# Fitting a nanobody to a cyclophilin-like protein

An exposed tryptophan, offering its broad ring to a binder, marks this site on a cyclophilin TM1367-like domain-containing protein from Terriglobia. Every structure and binding effect described here is computed, and none is measured.

Target sequence, possibly a single domain: MTMYKVIIRVGDIVLDCEWNDSPTANLIHAALPIDARGNYWGGEIYFEIPVQAPQEERARAVVEPGTVAYWPAGHCLCVFWGPTPASEGDECRAASAVNIVGRVINADVLPGLTAREIRVEAGT

Starting nanobody: QVQLQESGGGLVQPGGSLRLSCAASGSVDSILITGWYRQAPGKQRELVAAIFRTGGTYYADSVKGRFTISRDNAKNTVYLQMNSLKPEDTAVYYCTANLEGDPSEYWGQGTQVTVSS

Modelled complex:
């Protein structure tokens, strides 16, 4: 599986991401760079992006901590690290099924996020 | 800041329907998420349904296919249509809102729904 390097900047914090080669991940990568404003929902940050992709066959609502995913229902990119208001127990649960795009390598920084300024850009 | 006013609760027989309304006033253009929570006696509050400004929705598994959340932007009102009601749906239902740039979660005072023979 081919992995892309992608950077998600949340204020001063830099998220080092590896994205998969799914159709959704490729569409988003082709639209980089993206500026957005992040919104928090429990252990998740999400933001609208200028990409419309259909739900993929492997989409799921429950994801692993550190997951980067695309939410087709809201046209949002999402990063998860903990329970959301939709969760049961400790799981990371999206509002509805999301397409898995990648993961954050330095995921331990995620609980400390507070900024809303987002820039998504290709890594080197 | 927003104020949320619920209405539409009441007593209904099993299998019946109710429509809850949540009217918002104040900084309504800043609302990112409107949600419905419920709390039955002796139980924890649970998120039942939510509608996002982007148009996406959430439903708890216990209500999928029976409840529908919708929004009327002209009236700044979110509805919860509750069909095929069961005794287990008996609870106080609270409307909530999350606003852009505001860490606070806003809550209405709640409306009682009772499903009983």
């Amino acid at each position: 599986m081919t992995m892309y390097k992608v950077i998600i900047r949340v204020g001063d914090i830099v998220l080092d991401c590896e994205w998969n080669d799914s159709p959704t991940a490729n569409l988003i990568h082709a639209a980089l760079p993206i500026d957005a404003r992040g919104n928090y929902w429990g252990g998740e940050i999400y933001f609208e992006i200028p990409v419309q992709a259909p739900q993929e066959e492997r989409a799921r609502a429950v994801v692993e901590p550190g997951t980067v995913a695309y939410w087709p229902a809201g046209h949002c990119l999402c990063v998860f690290w903990g329970p959301t208001p939709a969760s049961e127990g400790d799981e990371c649960r999206a509002a509805s099924a999301v397409n898995i795009v990648g993961r954050v390598i330095n995921a331990d920084v995620l609980p400390g996020l507070t900024a809303r300024e987002i820039r998504v850009e290709a890594g080197t | 800041q927003v104020q949320l006013q619920e209405s539409g609760g009441g007593l209904v027989q099993p299998g019946g329907s109710l429509r809850l309304s949540c009217a918002a006033s104040g900084s309504v253009d800043s609302i990112l998420i409107t949600g419905w929570y419920r709390q039955a006696p002796g139980k924890q509050r649970e998120l039942v349904a939510a509608i996002f400004r982007t148009g996406g929705t959430y439903y708890a598994d216990s209500v999928k296919g029976r409840f529908t959340i919708s929004r009327d932007n002209a009236k700044n009102t979110v509805y919860l249509q509750m069909n095929s009601l069961k005794p287990e749906d008996t609870a106080v239902y609270y409307c909530t809102a999350n606003l852009e740039g505001d860490p606070s979660e806003y809550w209405g005072q709640g409306t009682q729904v009772t499903v009983s023979s």

Numbering runs sequentially along each chain, without an antibody scheme. The tryptophan is target W41, touched by binder I33 in CDR1 and F52 in CDR2. Each trial starts from the working design, the best so far, and is compared with it.

## Trial 1: G56Y

Q: What is G56Y predicted to do to the strength of the complex?

A: It weakens it greatly. Binder G56, in CDR2, only grazes target W71 and A73, and with tyrosine there the binder has no reliable placement. The large ring probably lacks room. Glycine stays.

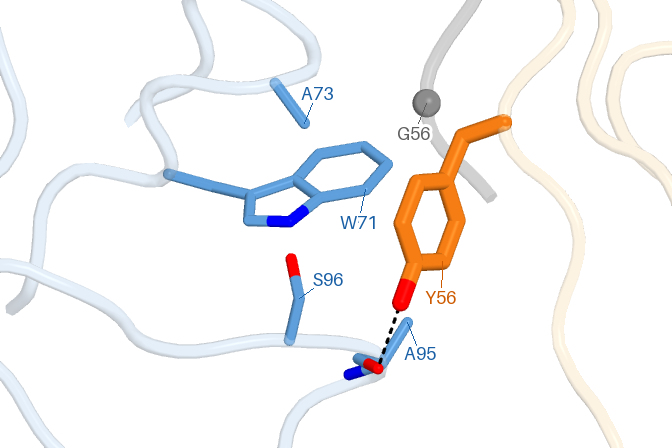
G56Y near target W71, A73, A95 and S96, with the old side chain gray, the new one orange and target residues blue. The close-ups each come from a single predicted structure, whose polar contacts are dashed; the text counts only contacts that most of the models share.

## Trial 2: T34N

Q: For predicted binding, is T34N an upgrade or a downgrade?

A: An upgrade. Neither threonine nor asparagine at this CDR1 position keeps steady contact with the target, so contacts do not explain the gain. An effect on loop shape is possible. T34N joins the working design.

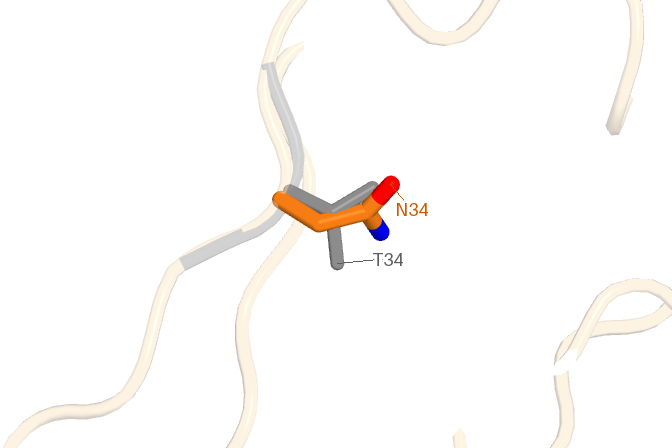
T34N, with no target residue close enough to draw.

## Trial 3: I33L

Q: Would I33L make the binder better?

A: Probably not; predicted binding is far worse. Binder I33 rests against target W41, whereas leucine only brushes W41 and Y46. The two side chains are equally large but branch at different carbons, which suggests that shape matters against this ring. Isoleucine stays.

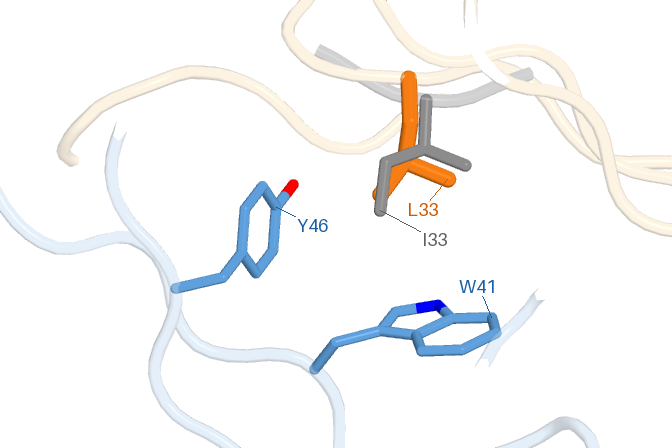
I33L beside target W41 and Y46.

## Trial 4: F52M

Q: Does F52M weaken predicted binding?

A: Yes, severely. Binder F52 nestles among target W41, Y46, W71 and A95, and methionine leaves the complex without a dependable model. A flexible chain likely cannot stand in for a flat, rigid ring in such aromatic surroundings. Phenylalanine stays.

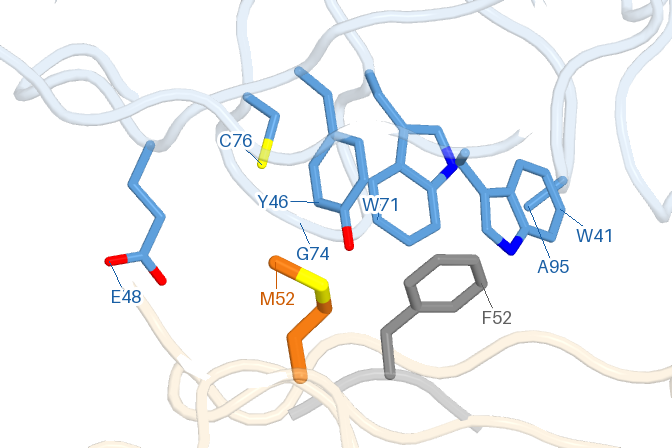
F52M amid target residues including W41, Y46, W71 and A95.

## Trial 5: T54Q

Q: Does T54Q strengthen the binder's modelled hold on the target?

A: Yes, it does. Binder T54, in CDR2, lies against target E48 and G74. Glutamine keeps those contacts, reaches C76 and forms a hydrogen bond with E48. Its longer chain apparently brings an amide within range of the carboxylate. The working design now carries T34N+T54Q.

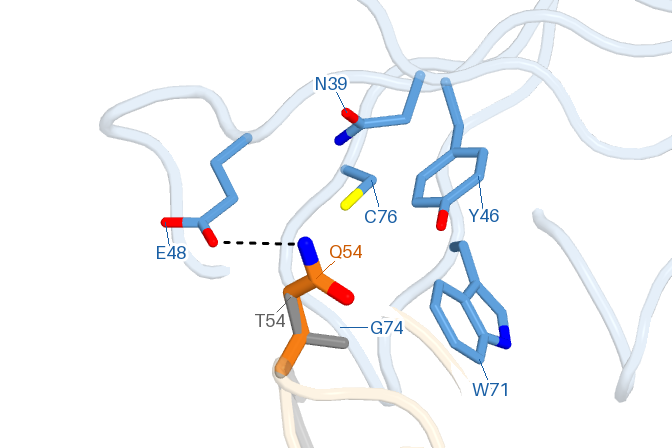
T54Q with nearby target residues including E48, G74 and C76.

## Trial 6: I33V+G56A

Q: Is I33V+G56A expected to improve binding, or is it a liability?

A: It's a liability. Binder A56 settles against target W71 and A73, but the shorter V33 only skims W41 and Y46, and binder Q54 loses touch with target C76. The looser fit at W41 may contribute, though this trial cannot separate the replacements. Neither is kept.

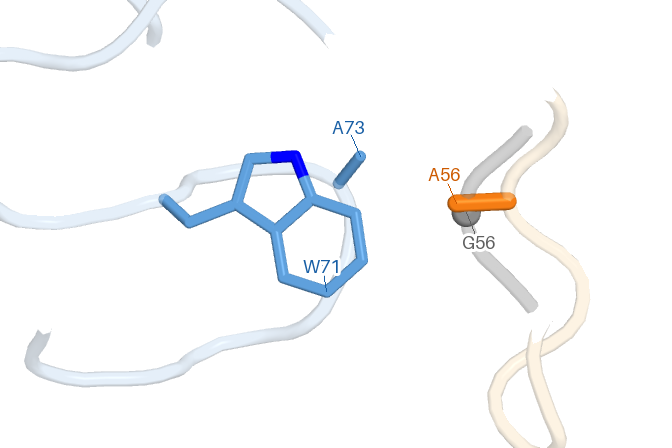
G56A, one replacement of the pair, beside target W71 and A73.

## Trial 7: I33F

Q: What does I33F do to the computed strength of the complex?

A: It weakens it sharply. Isoleucine's contact with target W41 gives way to a binder that cannot be placed with confidence. Taken with leucine and valine, this suggests that being hydrophobic is not enough at binder position 33. I33 stays.

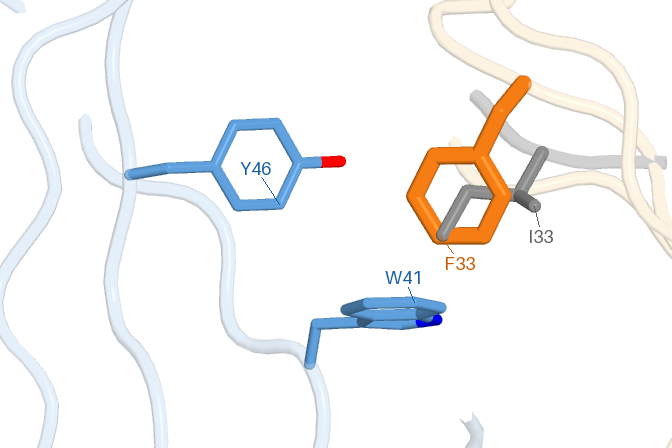
I33F beside target W41 and Y46.

## Trial 8: Q54N

Q: Is Q54N a predicted upgrade or downgrade?

A: A downgrade. Asparagine still meets target G74 but gives up C76 and all contact with E48, including the hydrogen bond. It carries the same amide on a chain one carbon shorter, so reach seems to be what favors glutamine over both asparagine and threonine. Q54 stays.

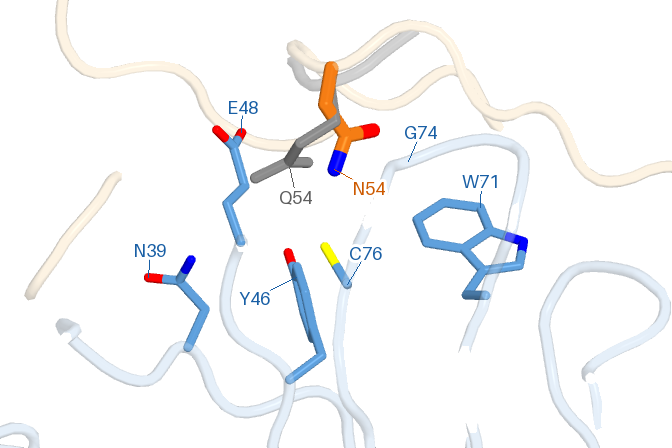
Q54N with nearby target residues including E48, G74 and C76.

## Trial 9: G101E

Q: Would G101E make the binder better?

A: Probably not; predicted binding looks unchanged. Binder G101, in CDR3, hardly reaches target R116, while glutamate forms salt bridges with R37 and R116. However, binder E100 stops resting against R116. The trade may cancel out, and exposed salt bridges often add little because water competes for the charges. Glycine stays.

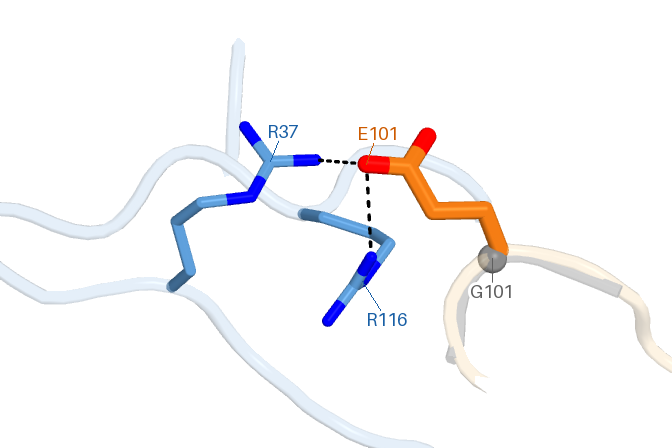
G101E near target R37 and R116.

## Trial 10: G56A+D102M

Q: Does G56A+D102M weaken binding in the model?

A: No, it looks unaffected. Binder A56 again meets target W71 and A73 while binder Q54 loses target C76. CDR3 position 102 has no lasting target contact as either residue. Alanine thus seems tolerable at 56, which points toward I33V as the trouble in trial 6 without proving it. The pair is not kept.

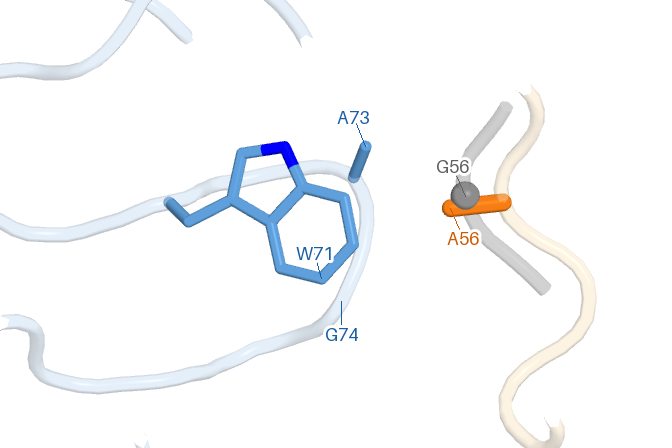
G56A, one replacement of the pair, near target W71, A73 and G74.

## Trial 11: Y58L+E100D

Q: Does Y58L+E100D strengthen the binder's predicted hold?

A: No, it gets much weaker. Binder Y58, in CDR2, covers target A86 and A95, and binder E100 leans on target R116 and forms a salt bridge with it. With both replaced, no trustworthy arrangement emerges. Losing the broad ring, shortening the acid, or both could be responsible. Y58 and E100 stay.

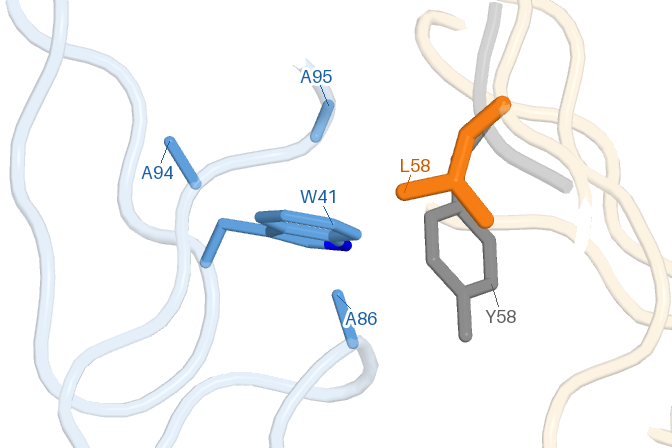
Y58L, one replacement of the pair, near target W41, A86, A94 and A95.

## Trial 12: G56P

Q: Is G56P expected to improve binding, or is it a liability?

A: Neither; it's neutral. Proline fits against target W71 and A73 more closely than glycine, but binder Q54 loses target G74 and C76. A compact residue seems to fit here, with any gain offset nearby. Glycine stays.

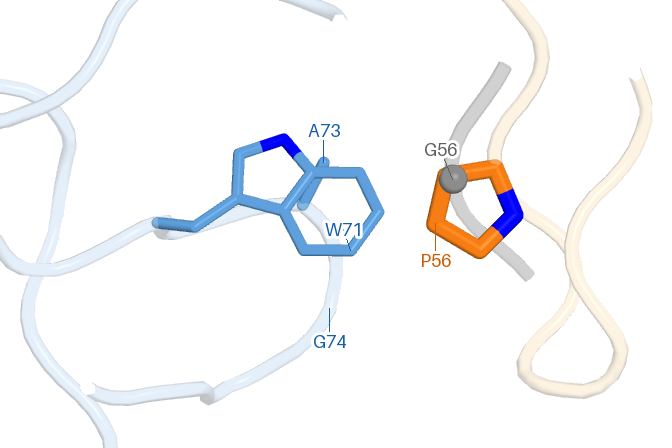
G56P near target W71, A73 and G74.

## Trial 13: G56M

Q: What is G56M predicted to do to the strength of the complex?

A: It weakens it greatly. Methionine contacts target W71, A73 and S96, and binder Y58 gains a hydrogen bond to the backbone of target A86. But binder F52 loses target Y46, binder Q54 no longer nestles against target E48 and C76, and binder D61 approaches target E88, another negative charge. Bulk at 56 probably shifts the binder off better contacts, consistent with tyrosine's result and the tolerance of alanine and proline. Glycine stays.

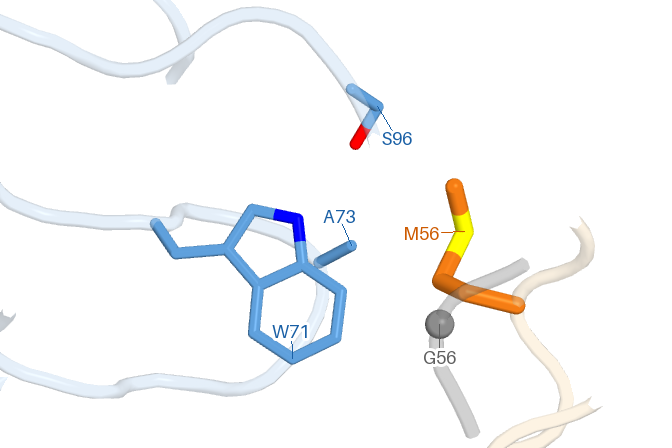
G56M near target W71, A73 and S96.

## Trial 14: G55L+G101I

Q: For computed binding, is G55L+G101I an upgrade or a downgrade?

A: A downgrade. Binder G55, in CDR2, has no steady target contact, whereas leucine presses against target E48, W71 and G74. Binder Q54 loses E48 and G74, hydrogen bond included, so leucine may be displacing it. Binder I101 makes no regular contact, though E100 gains a backbone hydrogen bond to target R116. The replacements' effects cannot be separated, and neither is kept.

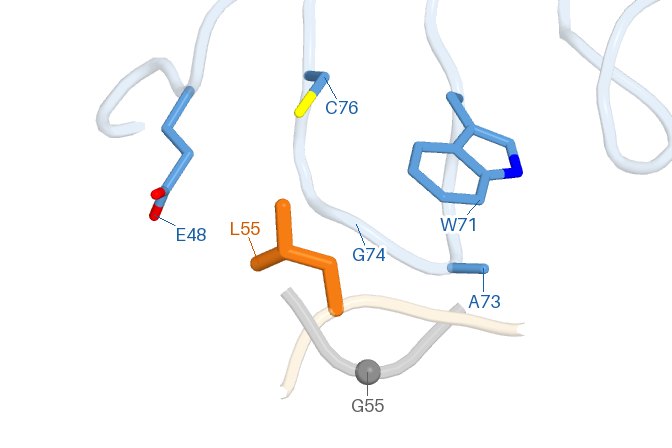
G55L, one replacement of the pair, with target residues including E48, W71 and G74.

## Trial 15: L32T+E105P

Q: Would L32T+E105P make the binder better?

A: Probably, yes; predicted binding improves. Binder L32, in CDR1, rests on target N39, while the smaller, more polar threonine only grazes N39 and Y46. CDR3 position 105 has no steady target contact before or after. The contacts do not explain the gain; proline might stiffen its loop, but neither replacement can be credited alone. Both are kept.

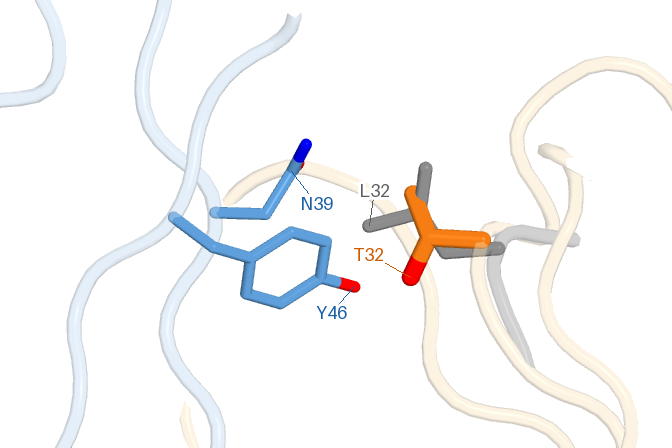
L32T, one replacement of the pair, near target N39 and Y46.

## The resulting design

The best design carries L32T+T34N+T54Q+E105P. It is predicted to bind far better than the start, and its interface is modelled with confidence.

Final sequence: QVQLQESGGGLVQPGGSLRLSCAASGSVDSITINGWYRQAPGKQRELVAAIFRQGGTYYADSVKGRFTISRDNAKNTVYLQMNSLKPEDTAVYYCTANLEGDPSPYWGQGTQVTVSS

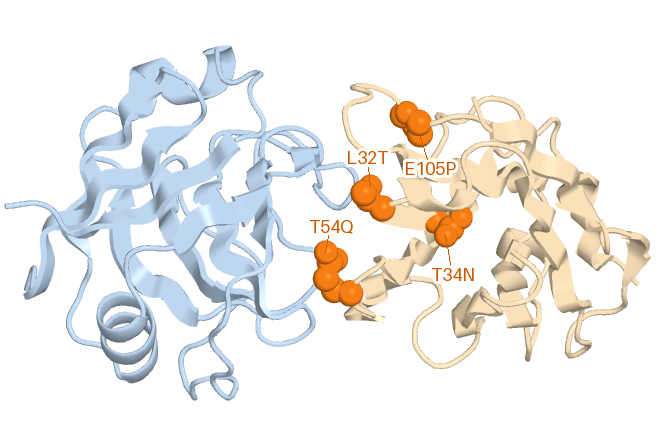
The whole final complex, with the target pale blue, the binder pale orange and the side chains that differ from the start as orange spheres.

## What this target wants

The predictions favor a close fit to the target's aromatic patch: isoleucine at binder position 33 against W41, and phenylalanine at 52 among W41, Y46, W71 and A95. At binder position 54 they favor glutamine, long enough to hydrogen-bond with target E48 while touching G74 and C76.

Binder Y58 covers target A86 and A95, framework L47 meets target W41 and P85, and binder E100 lies against target R116. None is varied alone, so their individual requirements remain open. The predictions also favor binder N34 and the T32 and P105 pair, for reasons the contacts do not reveal.

They argue against reshaping binder I33, removing the ring at 52, shortening Q54 or putting a bulky residue at 56. New contacts, even salt bridges, bring no predicted gain here when they come at the expense of existing ones.